# Design review: a two-helix minibinder against YhaV

The site on the toxin YhaV from Alteromonadales mixes aromatic and aliphatic side chains with charged ones. A binder must cover that nonpolar surface without leaving polar groups cut off from both water and a partner. The structures and outcomes described here were all computed, and none was confirmed by experiment.

Target sequence, possibly one domain of the protein: MEGWSPEEQGARINGWHFYWYHLFQNYYLELLEEVESLLEKDPENFHHHSLYKLLDCITKSIQDRIATNPQHKDFILGNTLGRHNRHWKRVKQGLPNRYRMFFQFNKVPEANVVIAWINDKNTLRKAGSRSDVYEVFKKMLKRGDVPNSMDELLKATKIA

Starting binder, 63 residues: MSAREILRELLERLVFFFGFEYRRYAEDGNGDVATVVEKFSQVIARLYERLEELERRERRRRR

This is the structural model for those sequences.
């Protein structure tokens, strides 16, 4: 199992090349900074805070679950984002309630995973709401905030 | 697990996941990537300093 690769600007985990779309990368950095602040304030109890638990869940979902098998049935969305968007996967189990983290992967020509986006407390899962995580993500895809195809998504995360 | 052990485990996952080599990339210099990479490296470095402090406290308490 390999770690971060400066030359590829991603991580190699369990035979997969992981890349972070900038929306996810910035989200993760900000969350890590929040957890650092918790640690500074209360070094003995930072790990009981919901922000730490969110960071821990995200990290383990990527490193231990997606990297083990991105094809796992637990990641399948079906038609939730529309019938033309079935190639998107998301993590639900293993994250705190109402959080969803979206990714795509391929195996040809190479085994790549791109983590694209995770919702926040303002876009929690709530069926029927305009702020629902799936409604927000569908709009982001339509607007072009997130590239829809794996090829475009991967190009957007690699630096030439 | 103690807070110290939890912090150590987090750092081991972060190093494996994102690495400490970010500074070399930043100095070779794509501006936007370099900024995110530099910030991430700095947070990781500060977390290691905190881990060392917790470890020093543990050693003093045993004496």
């Amino acid at each position: 199992m390999e770690g971060w690769s400066p030359e590829e600007q991603g991580a190699r985990i369990n035979g997969w090349h992981f890349y972070w779309y900038h929306l996810f990368q910035n989200y993760y950095l900000e969350l890590l900074e929040e957890v650092e602040s918790l640690l500074e304030k209360d070094p003995e109890n930072f790990h009981h805070h919901s922000l730490y638990k969110l960071l821990d869940c995200i990290t383990k979902s990527i490193q231990d679950r997606i990297a083990t098998n991105p094809q796992h049935k637990d990641f399948i969305l079906g038609n939730t984002l529309g019938r033309h968007n079935r190639h998107w996967k998301r993590v639900k189990q293993g994250l705190p309630n109402r959080y969803r983290m979206f990714f795509q992967f391929n195996k040809v020509p190479e085994a790549n995973v791109v983590i694209a986006w995770i919702n926040d407390k303002n876009t929690l899962r709530k069926a029927g709401s305009r702020s629902d995580v799936y409604e927000v993500f569908k709009k982001m895809l339509k607007r072009g905030d997130v590239p829809n195809s794996m090829d475009e998504l991967l190009k957007a995360t690699k630096i030439a | 697990m103690s807070a110290r052990e939890i912090l150590r485990e987090l750092l081991e996952r972060l190093v494996f996941f994102f690495g400490f080599e970010y500074r070399r990339y930043a100095e070779d210099g794509n501006g936007d990537v370099a900024t995110v990479v530099e910030k991430f490296s700095q947070v990781i470095a500060r977390l290691y300093e905190r881990l060392e402090e917790l470890e020093r406290r543990e050693r003093r308490r045993r004496r």

Each mutant was built on the best design so far, called the template, and compared with it. All mutations were in the binder.

## Helix 1 and the nonpolar centre

The first mutant was L10N+F17L+R50E. Binder Leu10 had touched target Leu55, Phe17 had lain against target Ile13, Trp20, Tyr28 and Ile62, and Arg50 had paired with target Glu40. Predicted affinity was far lower, and no reliable pose emerged. Lost nonpolar surface and an acid facing an acid were both plausible causes.

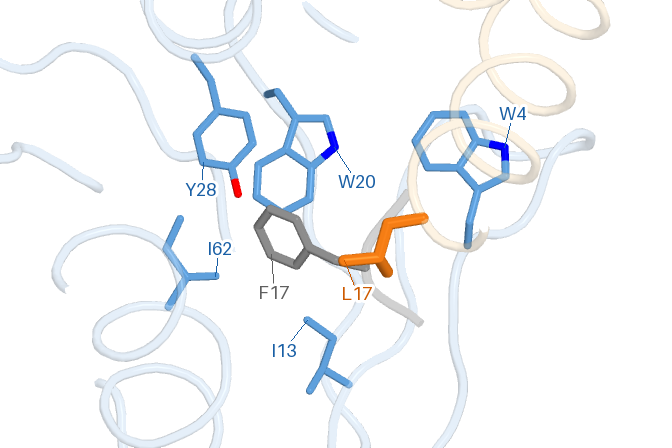
F17L overlaid on the template's pose near target Ile13, Trp20, Tyr28 and Ile62, with the old side chain gray, the new one orange and target residues blue. Dashes in these pictures mark polar contacts in a single prediction; some don't hold up in repeat predictions, and the text doesn't count them.

L7A+R13E+L14K altered the same helix. Its leucines had covered target Leu39, Tyr28 and Leu32, while Arg13 had bonded to target Gln63 and Asp64. Computed binding went down steeply, leaving the placement uncertain. Glutamate would probably repel that aspartate, and lysine would be costly to bury.

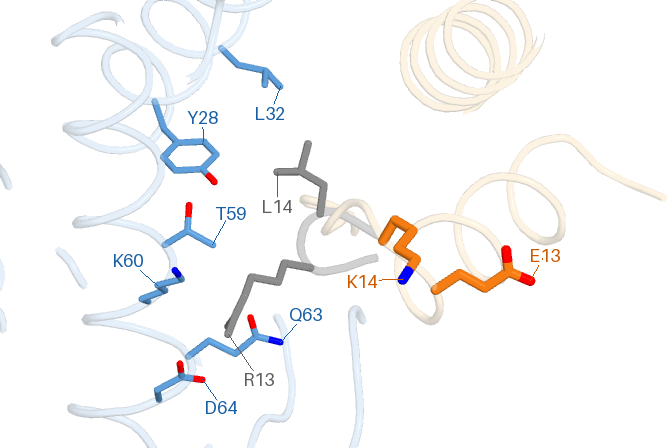
R13E and L14K overlaid on the template's pose beside target Tyr28, Leu32, Gln63 and Asp64.

## The margins and the face of helix 2

In A3G+G19N+D32Q, binder Ala3 had rested on target Glu44, Gly19 had grazed target Trp4, and Asp32 had lacked a steady partner. The mutant ranked better and became the template. The new side chains made little contact, but the pose shifted and binder Leu54 reached target Pro43. The contacts did not clearly explain the gain.

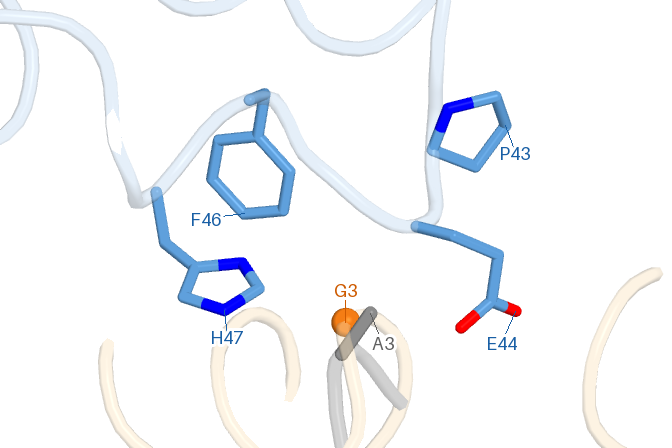
A3G with target Pro43, Glu44, Phe46 and His47.

F18R+V43S replaced a ring lying on target Trp20 and Tyr28 and a valine touching target Leu32. Predicted affinity was essentially unchanged, so the template stayed. Binder Arg18 found no steady partner, while Ser43 kept the valine's contact and hydrogen-bonded to target Glu36. That bond, with fresh packing by binder Phe16 and Phe20, may have offset the lost ring.

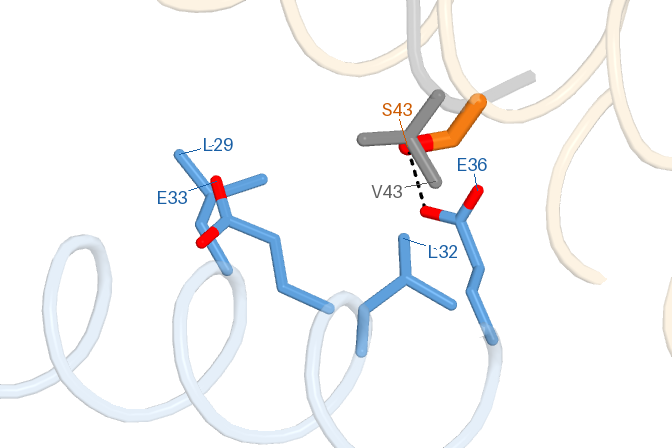
V43S among target Leu29, Leu32, Glu33 and Glu36.

R13D+F17Y+V43A changed the arginine paired with target Asp64, the ring against target Trp20, Tyr28, Thr59 and Ile62, and the valine on target Leu32. It was a much poorer predicted binder, with no dependable pose. Charge repulsion was again a suspect, as was a hydroxyl forced into a nonpolar pocket.

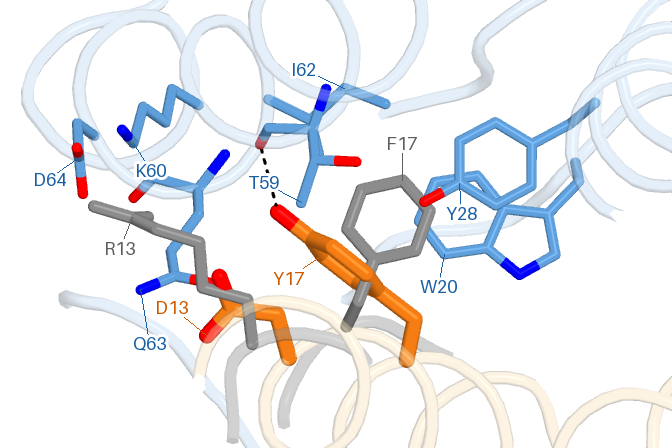
F17Y and R13D with target Trp20, Tyr28, Ile62, Gln63 and Asp64.

Before F40R+R50L, binder Phe40 had spanned target Tyr28, Leu29 and Leu32, and Arg50 had leaned on target Leu39. The mutant ranked worse. Binder Leu50 preserved its contact, but Arg40 held none steadily in the shifted pose, suggesting that a charge could not replace the ring on this patch.

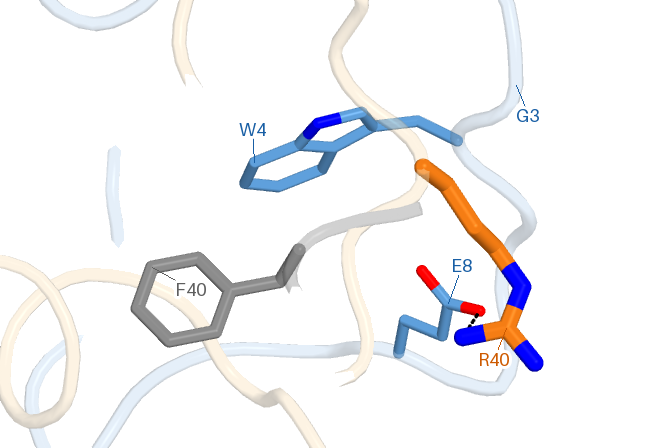
F40R, with the template overlaid on the new pose, near target Gly3, Trp4 and Glu8.

I44L+A45G involved two residues with no steady target contact. Computed binding held level, and neither was kept. The replacements also stayed off the target, which probably explained the tolerance, although the pose moved.

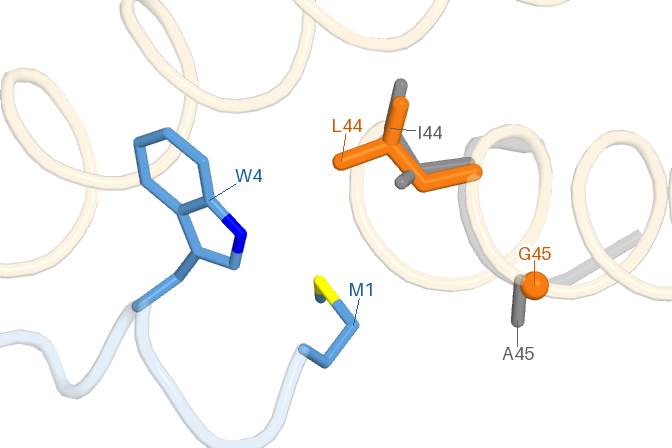
I44L and A45G with target Met1 and Trp4.

## Packing along both helices

L7F+F17K+F40S changed the leucine on target Leu39 and both phenylalanines flanking target Tyr28. The mutant was predicted to bind far worse and could not be placed with confidence. Trading both rings for polar groups likely dismantled the nonpolar centre, though the bulkier residue at binder position 7 may have contributed.

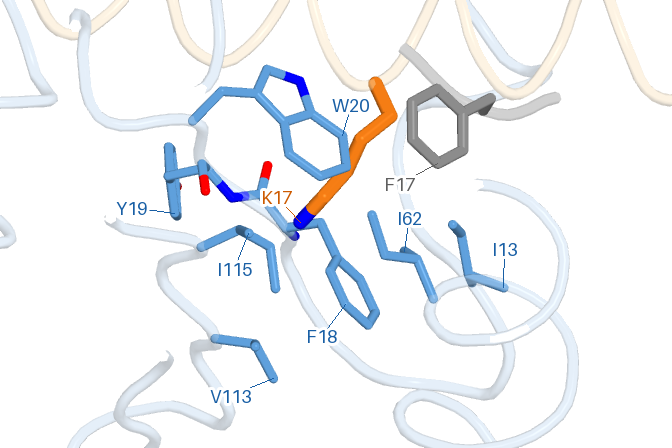
F17K overlaid on the template's pose near target Ile13, Phe18, Trp20 and Ile62.

I6V+V43I shortened the residue against target Phe46, His47 and Tyr52 and lengthened the one on target Leu32. It ranked about the same and was set aside. Binder Val6 retained its partners, and Ile43 also reached target Glu33. Both sites apparently accepted small changes in aliphatic size.

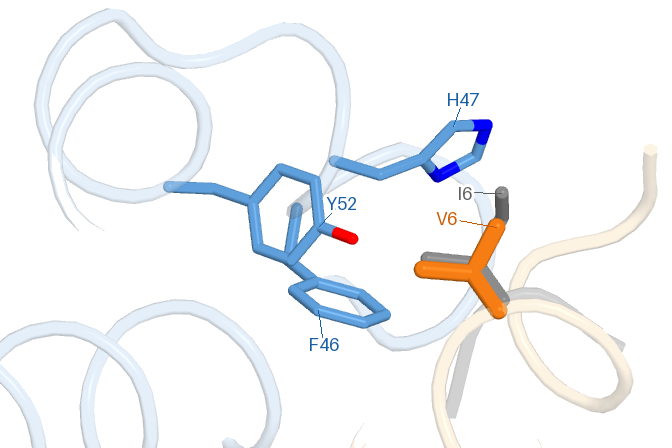
I6V against target Phe46, His47 and Tyr52.

For A26V+V36Q+R46H, binder Ala26 had been clear of the target, Val36 had touched target Gln25, and Arg46 had formed a salt bridge with target Glu36. Predicted affinity was lower. Binder Gln36 kept the same neighbour, while His46 offered a hydrogen bond in place of the salt bridge. Weaker charge pairing or added polarity at position 36 could have been responsible.

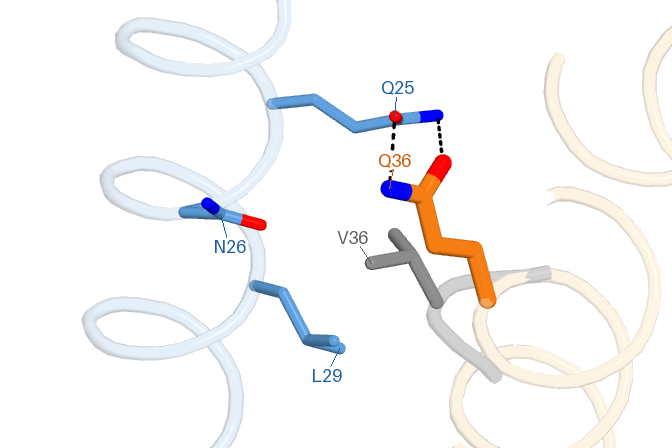
V36Q beside target Gln25, Asn26 and Leu29.

L14E+F18Y altered a leucine on target Tyr28 and Leu32 and a ring on target Trp20 and Tyr28. Computed binding went down. Binder Glu14 hydrogen-bonded to target Tyr28, while Tyr18 only brushed target Trp4. Because losing the ring had been tolerated earlier, the likelier cost was a carboxylate in nonpolar surroundings, which the new bond probably did not repay.

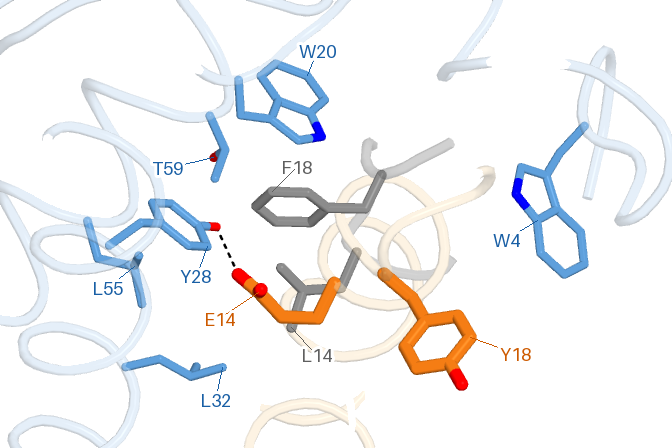
L14E and F18Y with target Trp4, Trp20, Tyr28 and Leu32.

In E21Q+V36L+V43S, binder Glu21 had lacked a steady contact, and the valines had touched target Gln25 and Leu32, respectively. This was a better predicted binder and took over as template. Binder Leu36 extended to target Trp20 and Leu29, Ser43 again bonded to target Glu36, and Gln21 skimmed target Phe18 and Trp20. The longer leucine plausibly filled spare room, but no mutant isolated its effect.

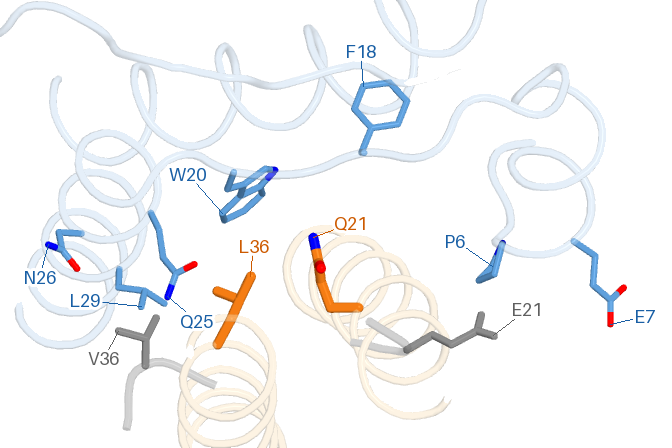
V36L and E21Q with target Phe18, Trp20, Gln25 and Leu29.

R24F+F40L exchanged an arginine lying on target Tyr19 and the ring now against target Trp20, Tyr28 and Leu32. Predicted affinity hardly moved, and the template was retained. Binder Phe24 covered target His17 and Tyr19, whereas Leu40 made only glancing contact. Either a gain balanced a loss, or position 40 did not strictly need a ring.

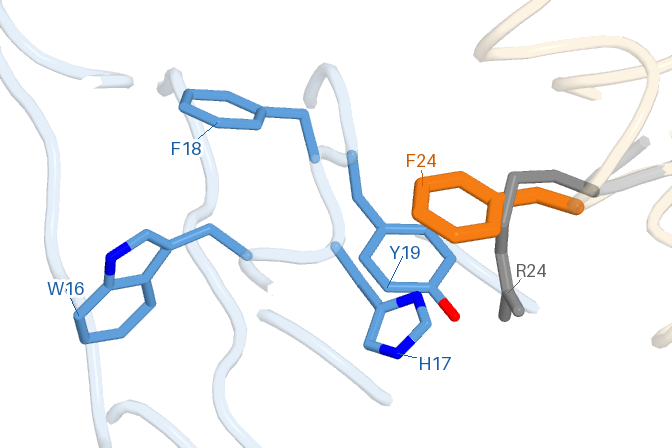
R24F beside target Trp16, His17, Phe18 and Tyr19.

L7W+F40Y+R61S enlarged the leucine on target Leu39, added a hydroxyl to that same ring, and replaced an arginine with no steady contact. The mutant ranked far worse, without a trustworthy pose. Crowding by tryptophan or burial of the hydroxyl could each have accounted for this.

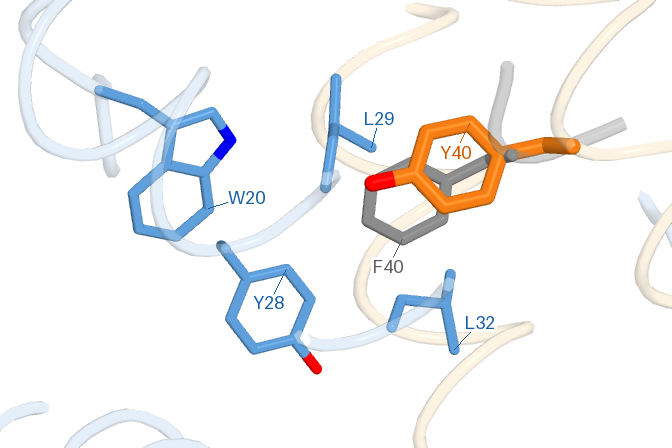
F40Y with target Trp20, Tyr28, Leu29 and Leu32.

With I6A+F17D+R50D, the residues replaced had touched target Phe46, His47 and Tyr52, the pocket around target Trp20 and Ile62, and target Leu39 and Glu40, respectively. Predicted affinity was much lower, and the pose was unresolved. One aspartate probably faced nonpolar surface and the other a like charge, while alanine offered less packing.

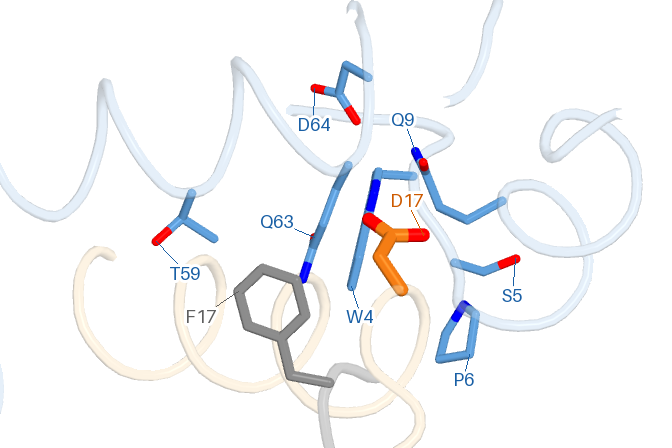
F17D overlaid on the template's pose near target Trp4, Thr59, Gln63 and Asp64.

## The target's loop and strand edge

S2T+F20Y changed a serine without a steady partner and a ring resting on target His17 and Phe18. Computed binding went up, making this the template. Binder Tyr20 hydrogen-bonded to the backbone of target Ala11 and Phe18 and packed along target Ala11, Arg12 and Ile13. Binder Glu27 also bonded to that alanine's backbone, while Thr2 just grazed target His47. The hydroxyl seemed the likelier contributor, since it found backbone partners here.

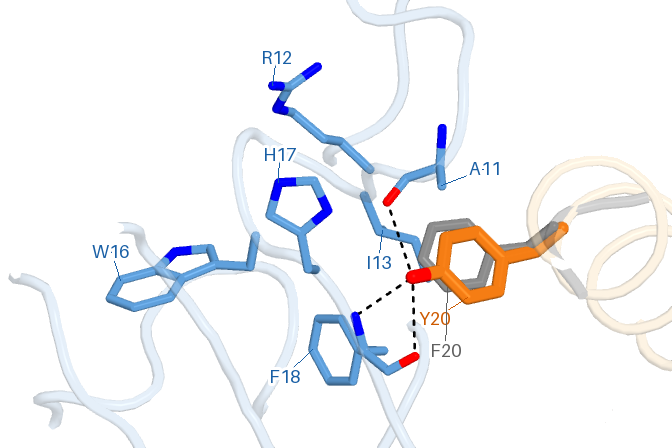
F20Y with target Ala11, Arg12, Ile13 and Phe18.

Y20S+N30S+R63Q removed that tyrosine, an asparagine bonded to the backbone of target Thr157 and Lys158, and an arginine with no steady contact. The mutant ranked about level and was not adopted. None of the replacements held the target steadily, but binder Gln21 and Arg24 gained backbone bonds to target Phe18 and Thr157, respectively. These may have compensated, so the tyrosine did not appear indispensable.

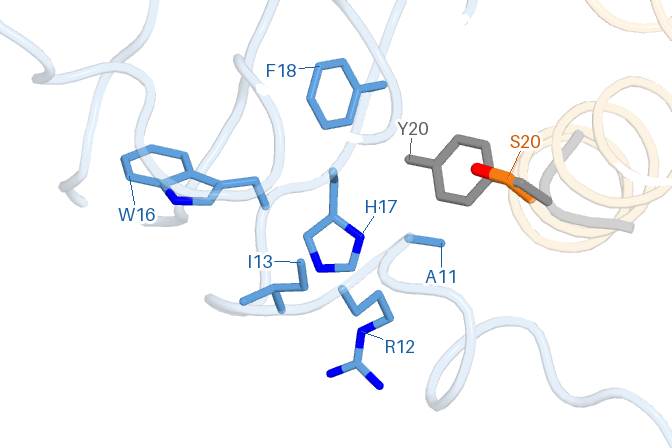
Y20S with target Ala11, Arg12, Ile13 and Phe18.

## The assembled interface

The best design carried S2T+A3G+G19N+F20Y+E21Q+D32Q+V36L+V43S. It was predicted to bind far better than the start, with a confidently modelled interface.

Final binder: MTGREILRELLERLVFFFNYQYRRYAEDGNGQVATLVEKFSQSIARLYERLEELERRERRRRR

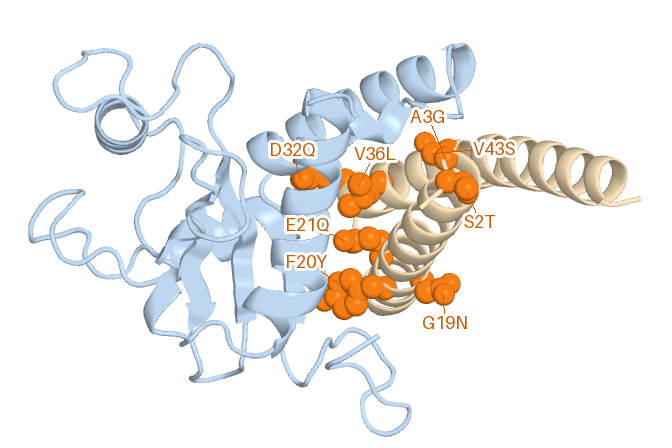
The whole final complex, with the target pale blue, the binder pale orange and side chains that differ from the start as orange spheres.

## What the target wanted

The predictions favored a nonpolar centre over target Trp20, Tyr28, Leu29, Leu32 and Ile62, supplied by binder Phe17, Leu14, Leu36 and Phe40, with leucine tolerated at position 40 in one combination. Toward the far end, they favored isoleucine or valine at binder position 6 and leucine at 7, against target Phe46, Tyr52 and Leu39.

Around that centre, they favored binder Arg13 facing target Gln63 and Asp64, Arg46 and Ser43 facing target Glu36, and hydrogen-bonding groups such as Tyr20 along the target's loop and strand backbone. Binder positions 18, 43, 44 and 45 allowed some variation.

The changes to avoid were acids at binder positions 13 and 50, charges at 14, polar groups at 17 and 40, and large aromatics at 7. Every mutant that replaced binder Phe17 was predicted to bind far worse. Since mutations always came in groups, these preferences remained inferences about individual positions.